Student: What surface does this minibinder cover on its target, a bacterial DUF3253 domain-containing protein?

Target: MSKASDAAPDVNIQEREIETRMLELLGQRSPGSSICPSDVARSLASEERAWRALMEPVRSTAESLARRGVVRVTQGTSDVDLSQPVKGPVRIRRGADWPE

Starting binder: MSKEELIKEALEAIEEYYRVEKESENLSNPELFDNPEFIAAKERVMDLYEELVEEYGDKEFYEKFMNDEEDIEYLIEVIKYLIKKIEEEQ

Modelled complex:
């Protein structure tokens, strides 16, 4: 049953669920560790079509969190900006403003 | 890490990844991606991939491997390619 405060579209609920899972996965590892966007998607869905459909929302969530400093998105030692086309895999790491 | 150590570590990490993947073949994806041993094995391969690409990637490499696939099997093939290239240049 929806609460009265849940008037927002389902995409906002999905984004919060993805964010929660992303932070959970990173928090379960040592501070210097990383995860891939597909780790988040695959942890939320077993069927390939389902988790691949989550890849764009996951990347968008990582971008939003990176703008807030909560995470970093990297290739090697460099931060990358997911609002631009990016070639190759990226990694998600804790950012400077990571909640303790 | 010396070139020889990096190659050795990368080959060992690939072997370990496949060993853990095989041991975990009965897990669903949610269970697999909560499994610390699997995630650690994958993370190690990713670390060695990034080091190899940073140290030995070049323009020819990027033209050959311009792929945004987030599939560990693809990354392992990239690692193998770079190792072969390094060994041929010795």
């Amino acid at each position: 049953m929806s609460k009265a405060s849940d008037a927002a579209p389902d995409v906002n609920i999905q984004e919060r669920e993805i964010e929660t899972r992303m932070l959970e996965l990173l928090g379960q590892r040592s501070p210097g560790s990383s995860i891939c966007p597909s780790d988040v998607a695959r942890s939320l869905a077993s069927e390939e079509r389902a988790w691949r459909a989550l890849m764009e929302p996951v990347r968008s969530t990582a971008e939003s969190l990176a703008r807030r400093g909560v995470v970093r998105v990297t290739q090697g030692t460099s931060d990358v900006d997911l609002s631009q086309p990016v070639k190759g895999p990226v990694r998600i790491r804790r950012g400077a403003d990571w909640p303790e | 890490m010396s070139k020889e150590e990096l190659i050795k570590e990368a080959l060992e990490a690939i072997e370990e990844y496949y060993r853990v993947e095989k041991e975990s073949e009965n897990l669903s994806n949610p269970e697999l991606f909560d499994n610390p041993e699997f995630i650690a094995a994958k993370e190690r391969v990713m670390d060695l991939y990034e080091e190899l690409v940073e140290e030995y990637g070049d323009k020819e490499f990027y033209e050959k491997f311009m792929n945004d696939e987030e599939d560990i099997e693809y990354l392992i093939e990239v690692i193998k390619y770079l190792i072969k290239k390094i060994e041929e240049e010795q």

Tutor: It covers an arginine-rich face built from helices, strands and loops. Every structure here is computed, and every outcome comes from comparing modelled interfaces, so nothing is measured.

Student: The first mutant makes the swap P30S in the binder's second helix, where proline rests against target S43. What happens?

Tutor: Predicted affinity rises, making this the running best. Serine only grazes target R21 and S43, so its own contacts don't explain the gain. Removing proline may let the binder settle differently, since its E43 gains a salt bridge to target R91.

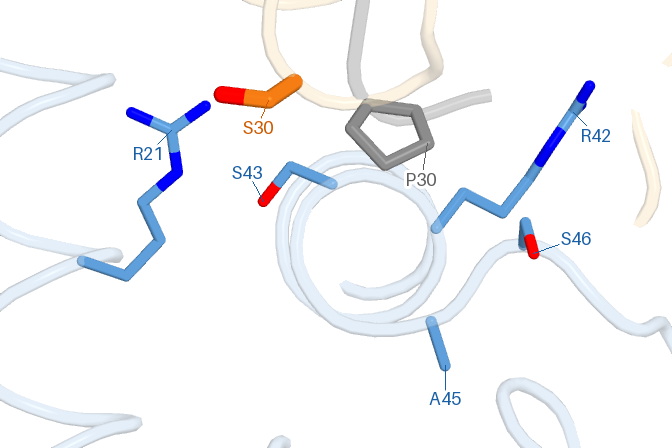
P30S near target R21 and S43, with the old side chain gray, the new one orange and target residues blue. Here and below, any dashes link polar atoms that lie close in one sampled model; the discussion ignores those that don't recur across predictions.

Student: What about D34E with E70D? Binder D34 pairs with target R21 and hydrogen-bonds to Q28, while loop residue E70 pairs with target R59 and touches P37, M55 and P89.

Tutor: The mutant ranks higher, and both swaps stay. E34 keeps the R21 bridge, while D70 gives up R59 and hydrogen-bonds to the side chain and backbone of target S38. The shorter acid may fit that spot better, though neither swap is isolated.

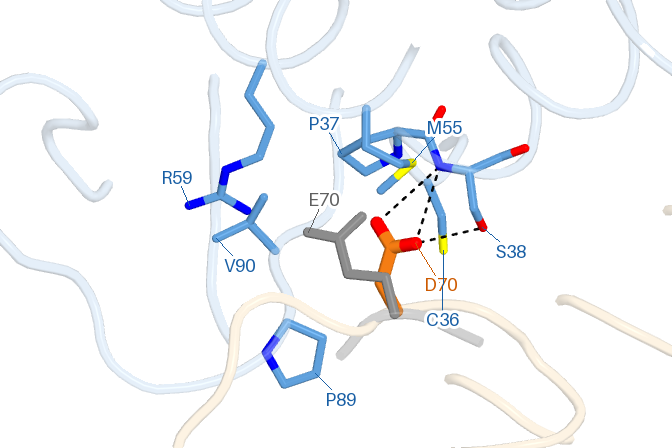
E70D beside target S38, R59 and P89.

Student: And E50F with M66F? E50, in the binder's third helix, bonds to target R91 and the G76 backbone, and M66 leans on target K87.

Tutor: The modelled interface deteriorates sharply, so both are dropped. No reliable pose emerges. Losing the acid that pairs with R91 is a plausible contributor.

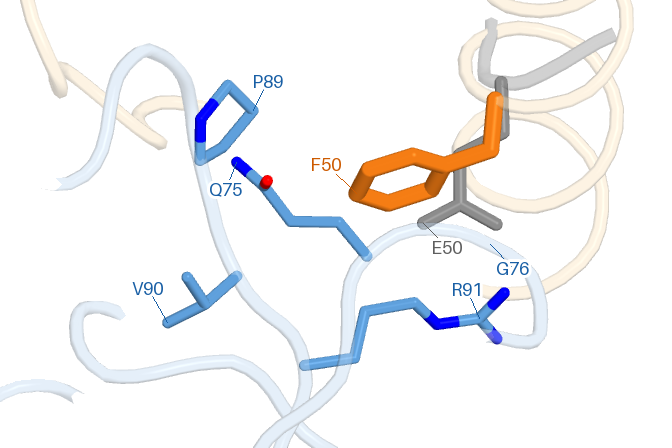
E50F near target G76, P89 and R91.

Student: Next come F33A, K42F, Y49D and D70I. On the target, the original ring at 33 covers D39, R42 and S43, the lysine pairs with D39, the tyrosine meets P89, and the aspartate bonds to S38.

Tutor: This ranks far lower and is discarded. The binder cannot be placed with confidence, perhaps because ring packing and polar bonds disappear at several sites together.

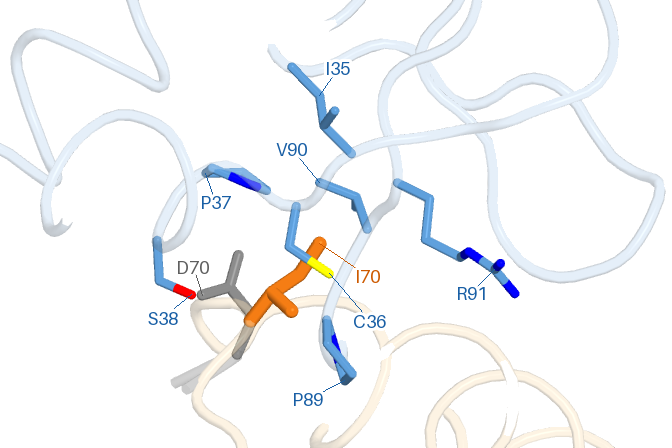
D70I, with the mutant laid onto the earlier pose, near target S38 and P89.

Student: How do S30N, F33Y, D71T and L75I fare? Binder S30 now bonds to target R21, F33 covers that same patch, D71 contacts target R42 and W51, and L75 meets target P89.

Tutor: They are predicted to improve binding, and all carry forward. Y33 keeps its packing and adds a hydrogen bond to target R42, while binder E73 takes over the R42 salt bridge from position 71. N30, T71 and I75 retain R21, W51 and P89 respectively. Better engagement of R42 may help, but the credit belongs to the group.

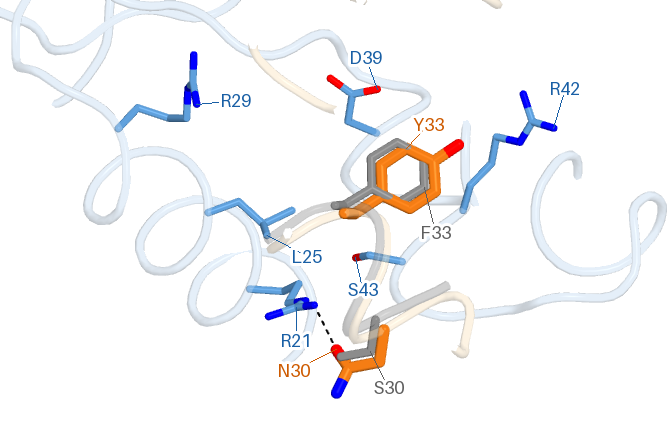
F33Y and S30N with target R21, D39, R42 and S43.

Student: What of P36I, M46Q, E50Y and E73Q? Binder P36 grazes target R29, M46 lies against target C36 and R91, and the acids pair with target R91 and R42.

Tutor: Predicted affinity falls steeply, and the running best stands. There is no trustworthy pose to inspect, though removing acids from such a positive surface is a likely cost.

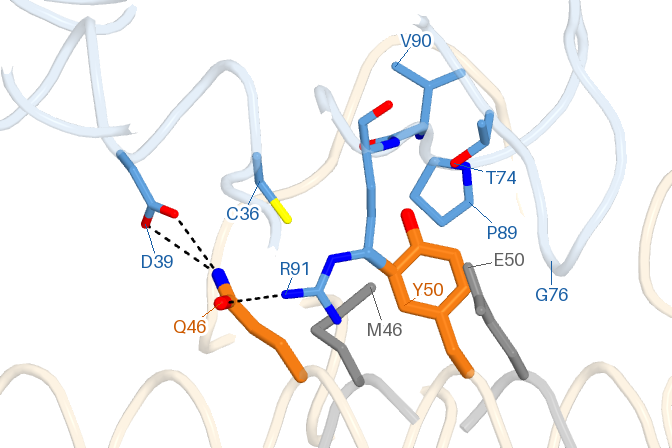
E50Y and M46Q near target C36, G76 and R91.

Student: Then E25K, N30K, E34N and T71N? Binder E25 has no stable partner, N30 and E34 engage target R21, and T71 touches target W51.

Tutor: The mutant ranks lower and is set aside. K30 moves against target S43, L44 and S46, N34 only hydrogen-bonds to R21 where there was a salt bridge, and N71 loses W51. Any of these might matter, as might the added positive charge.

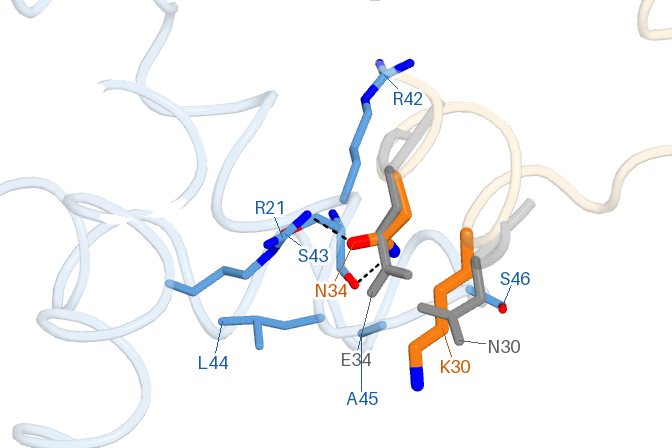
N30K and E34N near target R21, S43 and S46, with the old binder laid onto the new pose.

Student: Consider E34R, D47F, E50Q and E69R. On the target, those acids pair with R21, R91, R91 again and R52.

Tutor: Together they are predicted to impair binding severely, so none stays. All those salt bridges vanish. R34 finds target E24 but sits beside the positive R21, and Q50 manages hydrogen bonds to target G76 and R93. The charge match probably suffers too much.

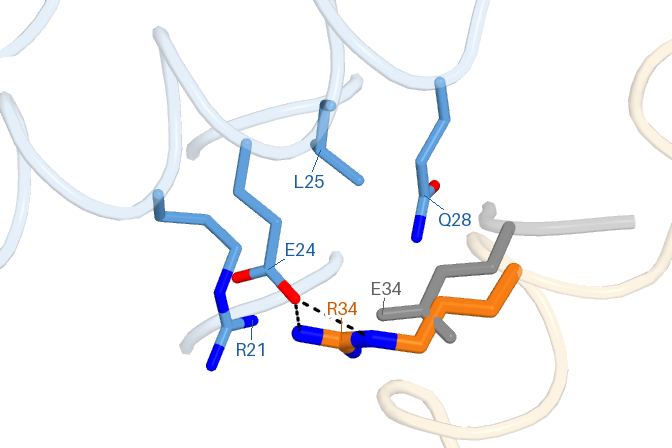
E34R beside target R21, E24 and Q28.

Student: What about I39V and M66A? Binder I39, in the third helix, touches target R29, and loop residue M66 touches target K87 and G88.

Tutor: The modelled interface improves, giving a new running best. V39 still reaches R29, while A66 hardly meets K87. Binder E34 and E43 gain hydrogen bonds to target Q28 and S33, so smaller side chains may let other residues settle, although some contacts are also lost.

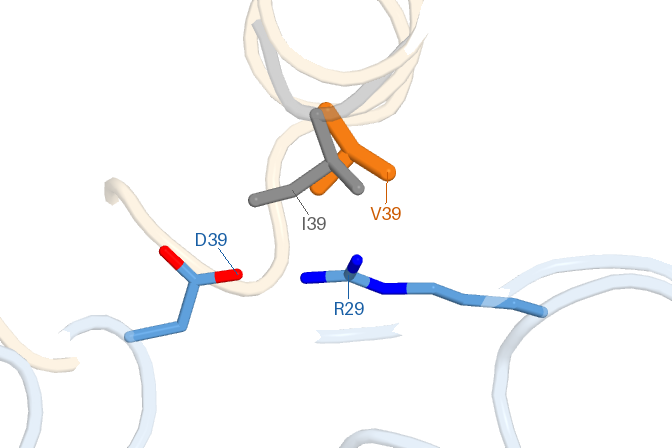
I39V near target R29 and D39.

Student: And E50R with E69K, where the glutamates pair with target R91 and R52?

Tutor: This ranks far lower and is rejected. R50 merely rests on target G76, K69 brushes target P89, and even binder D47 loses its R91 bridge. Repulsion from the target's arginines is the likely reason.

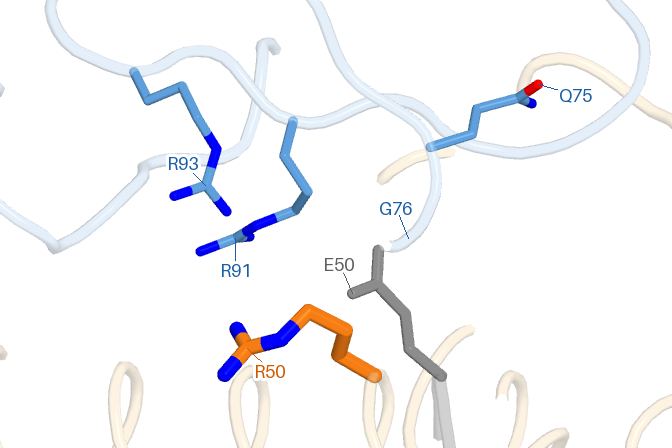
E50R near target G76, R91 and R93.

Student: Next are N30R, N67S, D70S and E89N. Binder N30 and N67 bond through their backbones to target R21 and G88. D70 bonds to target S38 amid C36, P37 and P89, while binder E89 has no lasting contact.

Tutor: Predicted affinity falls, leaving the running best unchanged. The backbone bonds at 30 and 67 survive, but S70 keeps only P89, and R30 crowds R21 with like charge despite pairing with target E24. Losing the S38 bonds may contribute.

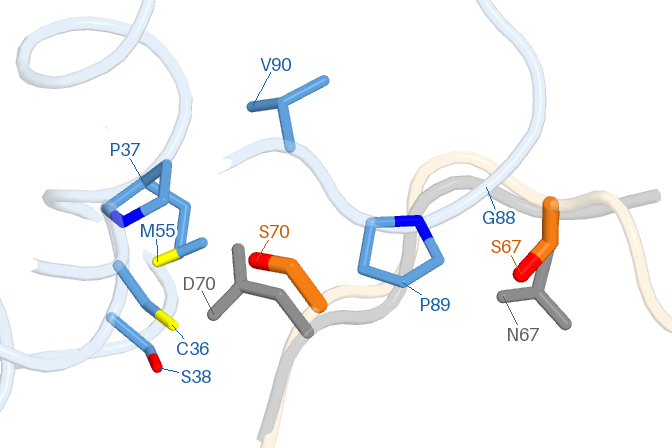
D70S and N67S near target S38, G88 and P89.

Student: How about Y33L and E50S? The tyrosine covers target D39, R42 and S43, and the glutamate holds target G76 and R91.

Tutor: The modelled interface deteriorates greatly, and neither is kept. L33 leaves R42 and reaches target L25 and R29, while S50 offers R91 only a hydrogen bond. Both the ring and the charge may be missed.

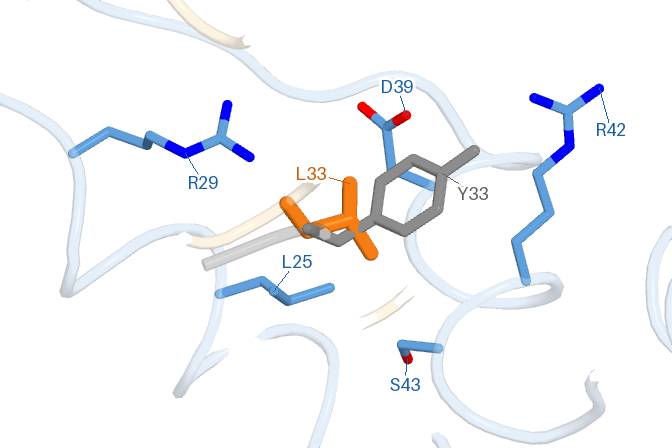
Y33L among target L25, R29, D39 and R42.

Student: What do E50Q and D70M do, replacing the acids bonded to target R91 and S38?

Tutor: Predicted affinity falls a long way, so the acids stay. Q50 just touches target G76. M70 lies along target P37, G88, P89 and V90, bonding to S38 only through its own backbone. That packing apparently cannot make up for the missing carboxylates.

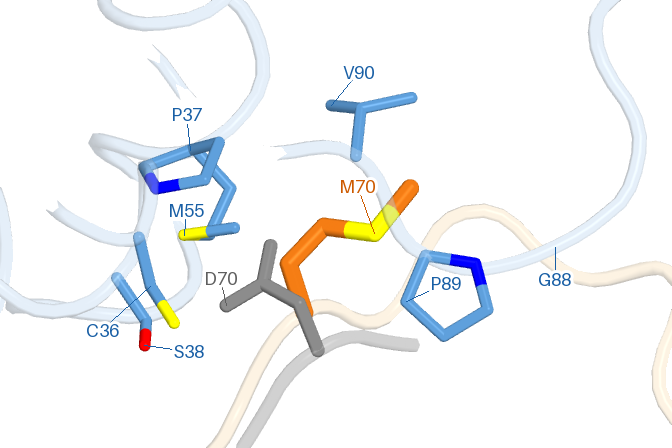
D70M near target P37, S38 and P89.

Student: And N30L with Y33D? Binder N30 has its backbone bond to target R21, and Y33 lies over target D39, R42 and S43.

Tutor: The pair ranks much lower and is dropped. L30 scarcely reaches R21. D33 abandons the ring's patch to pair with R21, while binder E34 loses that bridge. An extra acid may simply compete for an arginine that already has a partner.

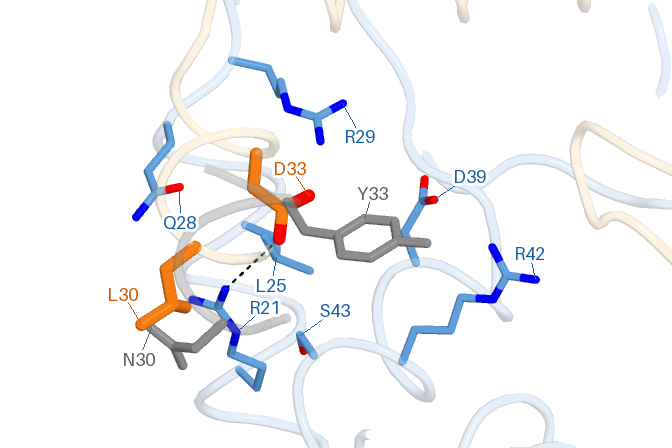
Y33D and N30L near target R21, L25 and R42.

Student: What about E34Y and D68V? Binder E34 bonds to target R21 and Q28, and loop residue D68 pairs with target R59.

Tutor: They are predicted to impair binding and are not retained. Y34 spreads over target R21, E24, L25 and Q28, hydrogen-bonding to E24, and V68 meets target P89. The lost salt bridges probably outweigh these gains, and binder N67 also loses its bond to target G88.

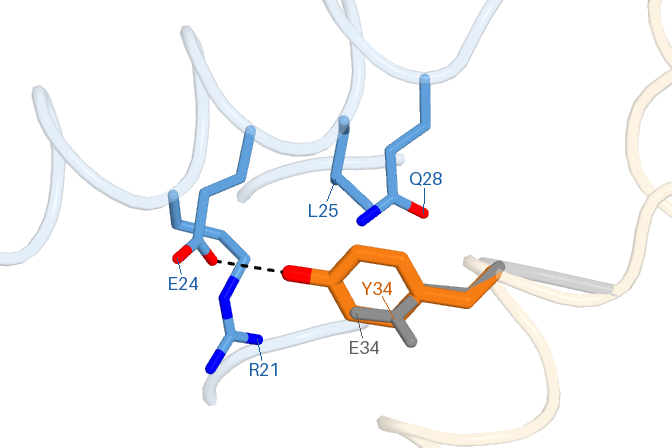
E34Y beside target R21, E24, L25 and Q28.

Student: How does E50A fare alone, given that glutamate's bonds to target G76 and R91?

Tutor: It ranks far lower, so E50 stays. Alanine hardly reaches R91, and binder E43 loses its hold on target S33, S34 and R91. This swap isolates position 50 and suggests that the glutamate steadies a wider network.

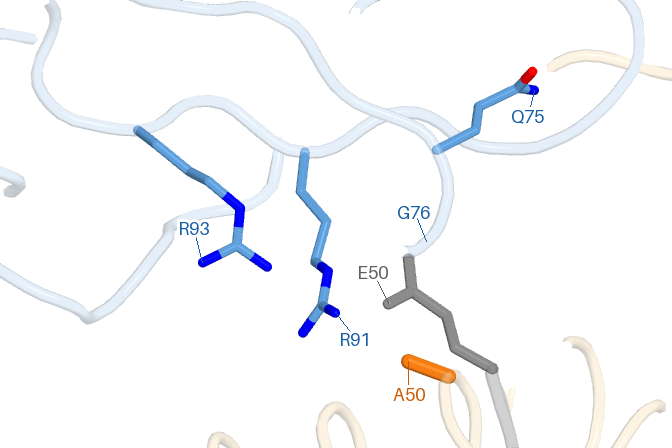
E50A near target G76 and R91.

Student: And E50F alone, starting from those same contacts?

Tutor: Predicted affinity falls, though less than with alanine, and the running best holds. The ring lies against target Q75, G76, P89 and R91, which may partly offset the lost polar bonds. The steeper falls with aromatics here earlier involve other swaps and earlier designs.

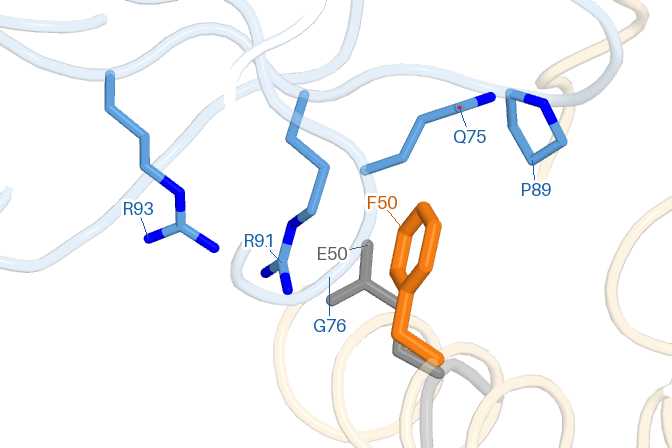
E50F among target Q75, G76, P89 and R91.

Student: Which design is best overall?

Tutor: The one formed by adding I39V and M66A, which ranks far higher than the start. It also carries P30N, F33Y, D34E, E70D, D71T and L75I.

Final binder: MSKEELIKEALEAIEEYYRVEKESENLSNNELYENPEFVAAKERVMDLYEELVEEYGDKEFYEKFANDEDTIEYIIEVIKYLIKKIEEEQ

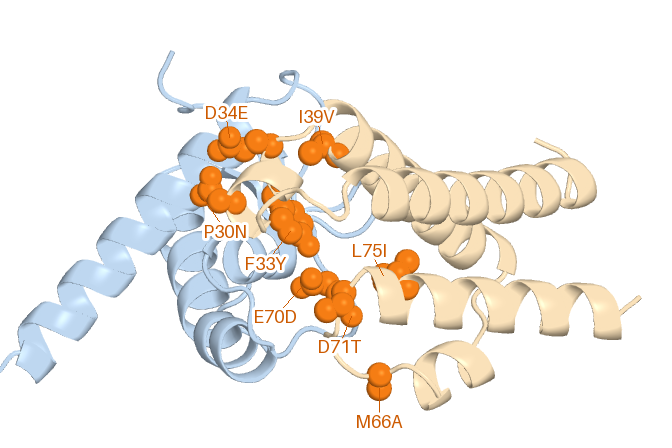
The final complex, with the target pale blue, the binder pale orange and side chains that differ from the start as orange spheres.

Student: So what does this target want from a binder?

Tutor: The predictions favor well-placed acids facing its arginines. The clearest case is binder E50, which joins E43 and D47 around target R91. Binder E34, D68, E69 and E73 pair with target R21, R59, R52 and R42 respectively, though their support comes only from combined swaps.

With that same caution, the predictions favor an aromatic ring at binder position 33 over target D39, R42 and S43, and a short acid at 70 bonding to target S38. Binder M46 supplies nonpolar packing against target C36, as Y49 and I75 do against target P89, while small side chains suffice at binder 39 and 66. They disfavor replacing E50, turning interface acids into bases, and trading salt bridges for bulk, even when the new side chain touches more of the target.